Designing a Minibinder for a MerR-Type Helix-Turn-Helix Protein

A surface that mixes charged and aromatic side chains poses a double problem: a binder must cover the rings without leaving nearby polar groups short of partners. The site on this target, an HTH merR-type domain-containing protein from Actinomycetes, is such a surface, and the binder has 80 residues with which to meet it.

Target: MSDELLTIGELARRCGVATSALRYWEELGLLPPPDRVSGQRRYPPSAVRLVGEILVLRDVGFTLRELKVLVTARTSAADGWRELHRRKLAELDQRIARAQAARTAIAHGLACPHEDVHDCPTFEAGIAARLAGASLEEAHAEAERVVSRAGRGAATEAG

Starting binder: SKKEEKKVNEWIEALEHMVKFFKKEIKKTKGNKKEQKEAKEMYKLAKKLLKKLQKAAKKGNFALGIRHYEEDYPLPQKYV

This is the structural model for those sequences.
Amino acid sequence: MSDELLTIGELARRCGVATSALRYWEELGLLPPPDRVSGQRRYPPSAVRLVGEILVLRDVGFTLRELKVLVTARTSAADGWRELHRRKLAELDQRIARAQAARTAIAHGLACPHEDVHDCPTFEAGIAARLAGASLEEAHAEAERVVSRAGRGAATEAG
Amino acid sequence: SKKEEKKVNEWIEALEHMVKFFKKEIKKTKGNKKEQKEAKEMYKLAKKLLKKLQKAAKKGNFALGIRHYEEDYPLPQKYV
């Protein structure tokens, strides 16, 4: 059985994108020019995977301009490729740290032996740090330091 | 502010390219109503955003330019 070629409309429907997006991505060099049959764009079924890669990279947070650098750099050691990855990693690390601080604060609240959160020294230290202008990450780190400095008497800390 | 200026200028350049592309697409898609409608819509949106960013940049208000791009006049993601 020969593989059936896809029209631009069929490719667009399968990938959940507009046909104008596919033509624009071709113009930008993100998609290779498809074959033309009777003047109409025809795509191999493998084009679905290529569009999928663009969508995944967009989901990760790369813009189309950044994708152009990434596509070009996959065959070279371009400084732009490394810079984009470093920048994206830094952005993601910050998002992860914020999420981890929030998760830890919630987990502490669930595990805290005090029925009233006002009696939890870790929670109160976090509030004070936040009101003093600390970020969530900084407030979490300060709350941990305060509890650790107060000693190992853990009676006030959920574990 | 230099980071904001760089972002806005990069977006202006990309929008200029996009406006030119979709202007040509309107002509190329004359025989396909659905595709021409999509091209016209993208052209209108990109041109409006381009004008807003250029005005903000001329006044040196790059924070406003970022707000325009991200919030006030966002481009439809499924078309880009």

Every structure here, and every judgment that binding rises, falls or holds, comes from computation rather than measurement. Each substitution is made in the binder, and each mutant is compared with its parent, the best design so far.

1. What is the verdict on Phe21 to Val with Gln77 to Glu: tighter, looser or the same binding? Result: Much looser, by prediction. In the parent, Phe21 in helix 1 rests against target Arg23, Tyr24 and Glu27, while Gln77 in the C-terminal loop grazes target Arg58. The mutant has no reliable bound structure. Losing the broad ring is a plausible cause, but the two substitutions cannot be separated.

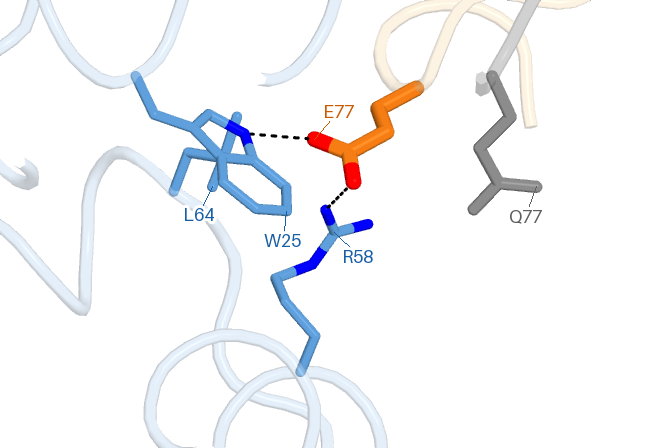
Gln77 to Glu near target Trp25, Arg58 and Leu64, with the old side chain gray, the new one orange and target residues blue. In every panel, a dashed line is a polar contact in that particular model; the text follows the consensus of the predictions, so the two can differ.

2. Does Met18 to Tyr strengthen the binder's hold? Result: No, predicted binding weakens. Met18, in helix 1, lies against target Tyr24, and with tyrosine there the complex cannot be modelled confidently. A flexible methionine may fit where a rigid, bulkier ring does not.

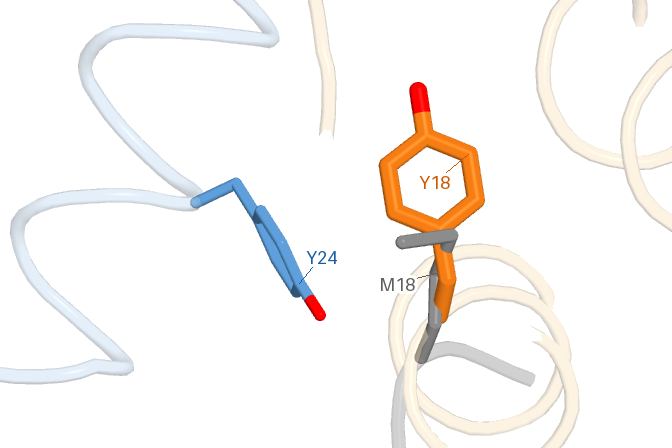
Met18 to Tyr beside target Tyr24.

3. Is the Tyr79 to Trp mutant a stronger binder than the parent, or a weaker one? Result: Neither; it is predicted to bind equivalently. The larger ring keeps this loop position's contact with target Ala18 and adds Ala21. Binder Glu10 gains a salt bridge to target Arg65, but binder Lys78 loses its backbone hydrogen bond to Ala18, so the changes may cancel.

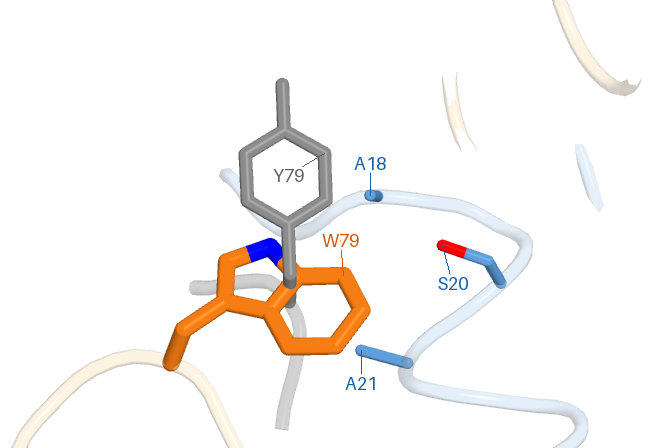
Tyr79 to Trp near target Ala18, Ser20 and Ala21, with the old binder laid onto the new pose.

4. How does Glu25 to Arg compare with the parent in affinity? Result: It falls far short in the prediction. Glu25, in helix 1, forms a salt bridge with target Arg23. No dependable pose emerges for the mutant, probably because reversing the charge turns attraction into repulsion.

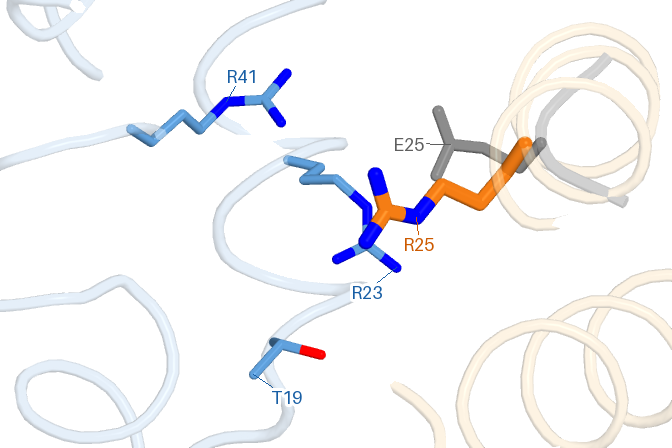
Glu25 to Arg, laid onto the parent's pose, near target Thr19, Arg23 and Arg41.

5. Is binding gained or reduced with Glu38 to Gln? Result: Neither; computed binding is about unchanged. Glu38, in helix 2, hydrogen-bonds to target Thr19, whereas glutamine only brushes Ala18, Thr19 and Ser20. The binder's tail trades contacts, losing some at target Ala18 and Tyr24 and gaining others at Val17, Arg58 and Thr63. The negative charge appears dispensable in this parent.

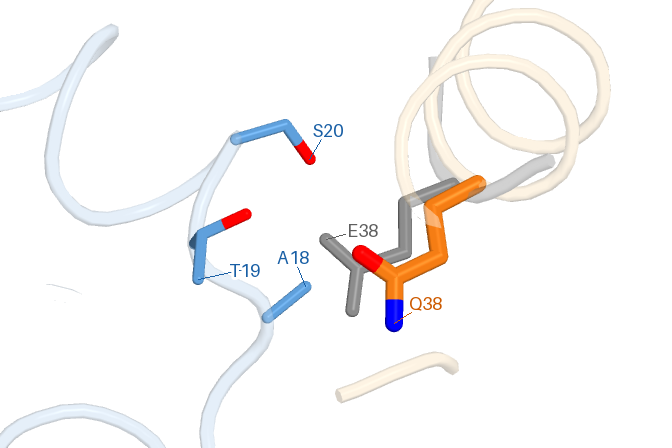
Glu38 to Gln near target Ala18, Thr19 and Ser20, with the old binder laid onto the new pose.

6. Is binding lost with Glu13 to Gln? Result: No, it is predicted to be preserved. Glu13, in helix 1, scarcely reaches target Arg65, and glutamine makes no lasting contact. There seems to be little to lose.

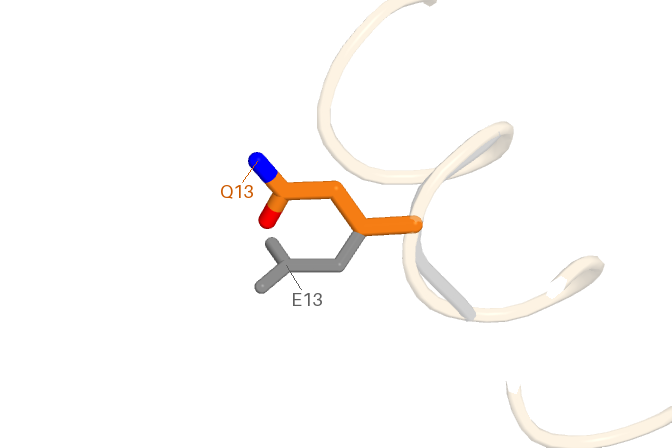
Glu13 to Gln, with the old binder laid onto the new pose and no target residue close enough to draw.

7. Does Glu38 to Arg give tighter, looser or the same binding? Result: Far looser, as modelled. The parent's hydrogen bond to target Thr19 gives way to a complex with no trustworthy pose. Since glutamine is tolerated here, the likely trouble is arginine's length or its positive charge on an arginine-bearing surface.

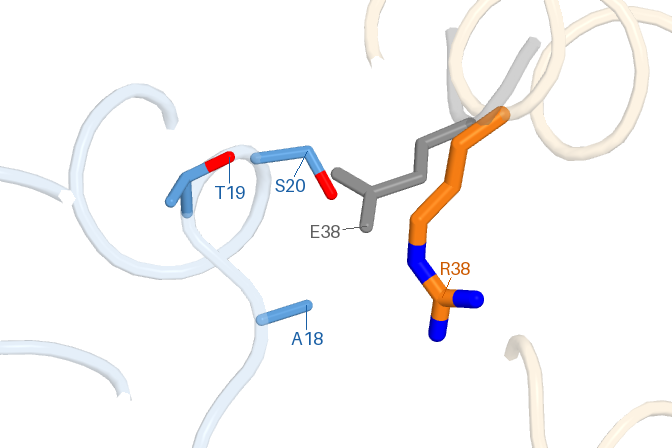
Glu38 to Arg, laid onto the parent's pose, near target Ala18, Thr19 and Ser20.

8. Do Tyr79 to Gln and Val80 to Lys together strengthen the hold? Result: No, predicted binding stays roughly where it was. Position 79 exchanges packing on target Ala18 for glancing contacts, and position 80 loses its contacts with target Tyr24 and Trp25. The binder shifts, its Lys78 backbone bond breaks, and its Pro76 settles against Trp25. The tail apparently has several comparable ways to lie.

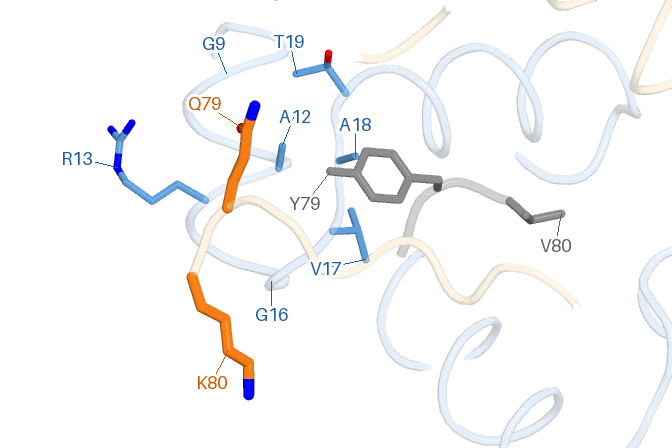
Tyr79 to Gln and Val80 to Lys near target Arg13, Val17, Ala18 and Thr19, with the old binder laid onto the new pose.

9. Which better describes Tyr79 to Leu, a stronger binder or a weaker one? Result: Neither; the prediction is about level. Leucine gives up the packing on target Ala18 and just grazes Ala21, and the Lys78 backbone bond goes again. Binder Lys7 gains a salt bridge to target Glu91, while binder Lys34 comes near the like-charged target Arg13. A ring at 79 seems optional.

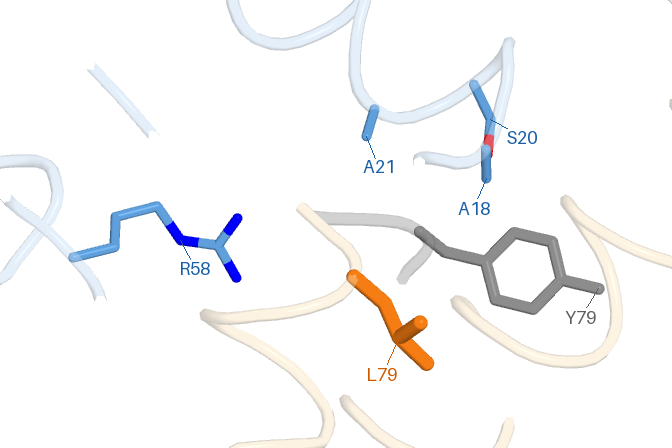
Tyr79 to Leu near target Ala18, Ser20, Ala21 and Arg58.

10. How does the affinity of Glu10 to Trp with Tyr79 to Val compare with the parent's? Result: It is computed to fall well below it. Glu10, in helix 1, lightly touches target Arg65, and Tyr79 lies on target Ala18; the mutant cannot be placed with confidence. The tolerance of position 79 so far casts suspicion on the bulky tryptophan, but neither substitution is tested alone.

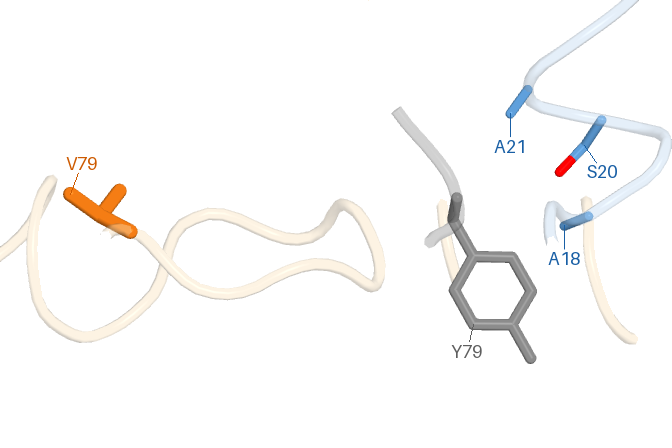
Tyr79 to Val, laid onto the parent's pose, near target Ala18, Ser20 and Ala21.

11. Is binding gained or reduced with Ala39 to Asp? Result: Gained, by a large predicted margin. Ala39, in helix 2, has no steady contact, but aspartate forms a salt bridge with target Arg23. Binder Glu35 leaves that arginine for target Thr19, binder His17 engages target Glu27, and binder Val80 comes off target Tyr24. The short carboxylate may be better placed for Arg23 than Glu35 was. This mutant becomes the parent.

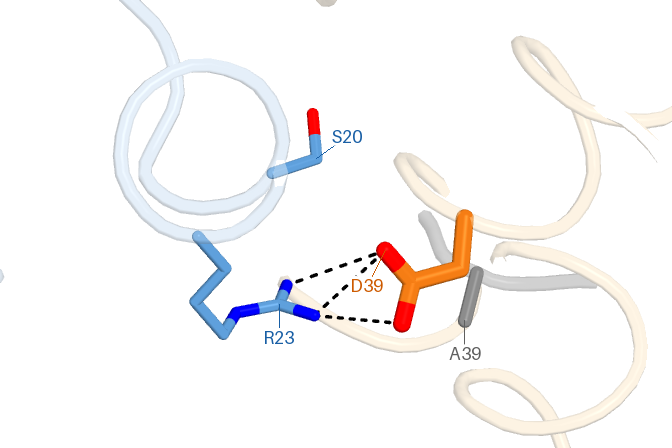
Ala39 to Asp near target Ser20 and Arg23.

12. Is binding lost with Lys28 to Glu and Glu35 to Met? Result: No, the prediction shows a gain. Position 28, in helix 1, has no steady contact before or after. In helix 2, Met35 gives up glutamate's hydrogen bond to target Thr19 but packs against both Thr19 and Arg23, and binder Glu38 gains a bond to the target's Ser20 backbone. Contacts point toward methionine, though the charge change at 28 could contribute. Both substitutions carry forward.

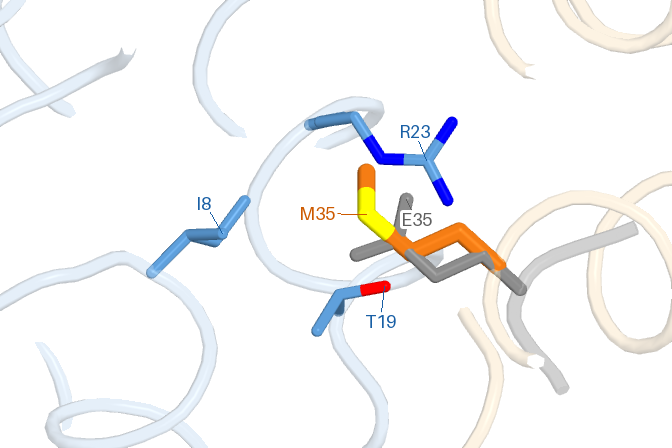
Glu35 to Met near target Ile8, Thr19 and Arg23.

13. What is the verdict on Met35 to Thr: tighter, looser or the same? Result: Predicted to be looser. Threonine loses the packing on target Thr19 and hardly reaches Arg23. Binder His17 gains contact with target Tyr24, but binder Glu38 and Lys78 lose their bonds to the target backbone. Position 35 probably needs length to span the gap.

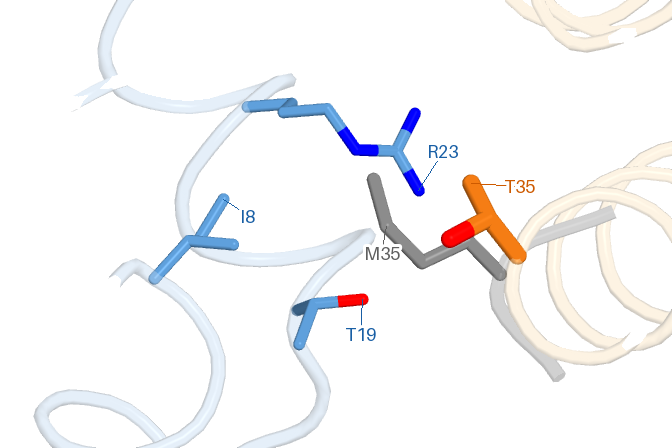
Met35 to Thr near target Ile8, Thr19 and Arg23.

14. Does His17 to Ile strengthen the hold on the target? Result: No, modelled binding gets weaker. His17, in helix 1, packs against and hydrogen-bonds to target Glu27. Isoleucine cannot make that bond and only skims target Tyr24, while binder Met35, Lys78 and Tyr79 also lose contacts. The polar ring may help hold the binder in register.

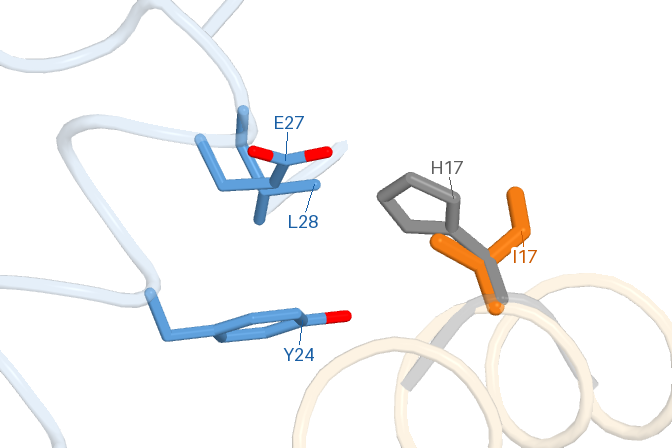
His17 to Ile near target Tyr24, Glu27 and Leu28.

15. Does Phe21 to His make a stronger binder or a weaker one? Result: A much weaker one, by prediction. Histidine keeps phenylalanine's contacts with target Tyr24 and Glu27 but loses Arg23. The binder shifts, pulling its Met35 off target Thr19 and its Glu38 off the target backbone. A smaller, more polar ring seems unable to fill this spot, which also fits the loss seen in the valine-containing mutant.

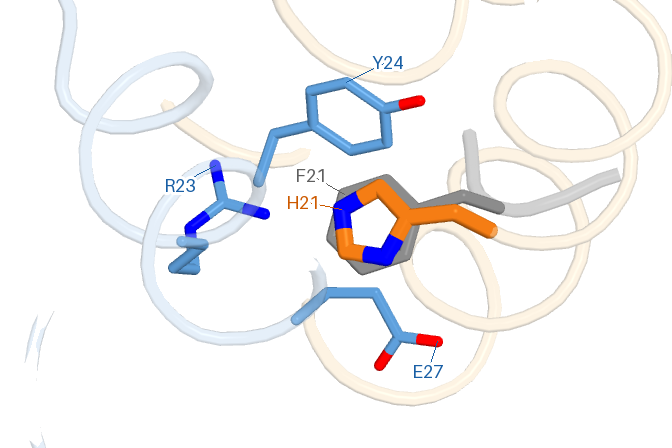
Phe21 to His near target Arg23, Tyr24 and Glu27.

16. How does Lys78 to Asn compare with the parent in affinity? Result: It is predicted to outperform the parent. Lys78, in the loop, rests on target Val17 and bonds backbone to backbone with Ala18. Asn78 instead packs against target Trp25 and forms a hydrogen bond to it involving backbone. Binder Gln77 gains a bond to target Arg58, and binder Tyr79 trades its Ala18 contact and backbone bonds for side-chain contacts with target Ser20 and Ala21. The shorter side chain may let the tail seat better, and it is kept.

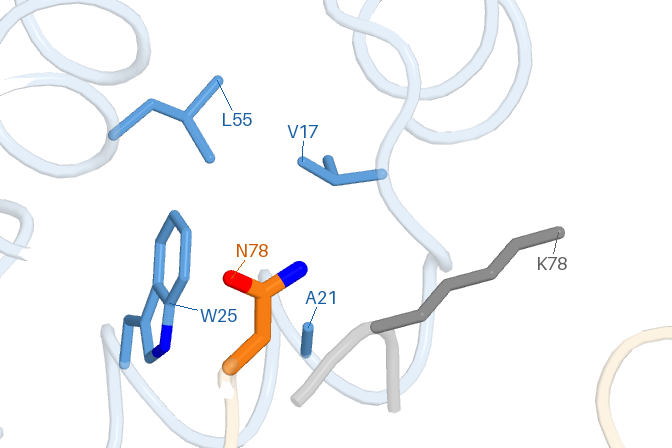
Lys78 to Asn near target Val17, Ala21, Trp25 and Leu55, with the old binder laid onto the new pose.

The best design overall combines Lys28 to Glu, Glu35 to Met, Ala39 to Asp and Lys78 to Asn. Its interface is confidently modelled, and its predicted binding is far better than that of the starting binder.

Final binder: SKKEEKKVNEWIEALEHMVKFFKKEIKETKGNKKMQKEDKEMYKLAKKLLKKLQKAAKKGNFALGIRHYEEDYPLPQNYV

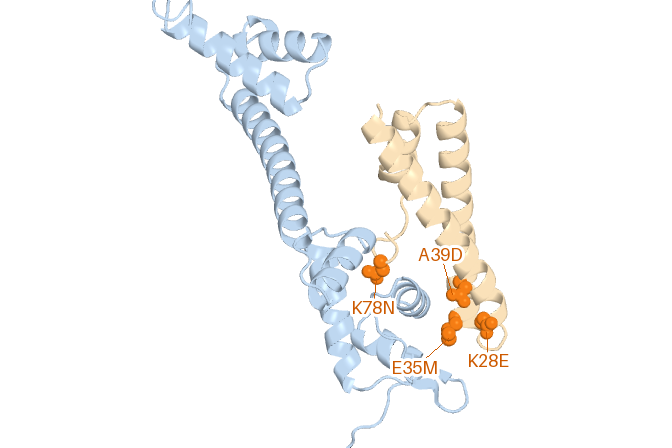
The final complex, with the target pale blue, the binder pale orange and the side chains that differ from the start as orange spheres.

The predictions favor a binder organized around target Arg23 and Tyr24. Arg23 takes carboxylates from binder positions 25 and 39, with a long, flexible methionine at 35 lying across it and Thr19. Tyr24 is covered by binder Met18, Phe21 and the untested Phe22, while binder His17 supplies a hydrogen bond to target Glu27. Glutamate at 38 bonds to target Thr19 and Ser20, although glutamine serves equally in the starting design. In the tail, asparagine at 78 suits target Trp25, and position 79 accepts varied side chains, at least before that substitution.

The predictions argue against arginine at 25 or 38, tyrosine at 18, a smaller or more polar residue at 21, isoleucine at 17 and a short side chain at 35.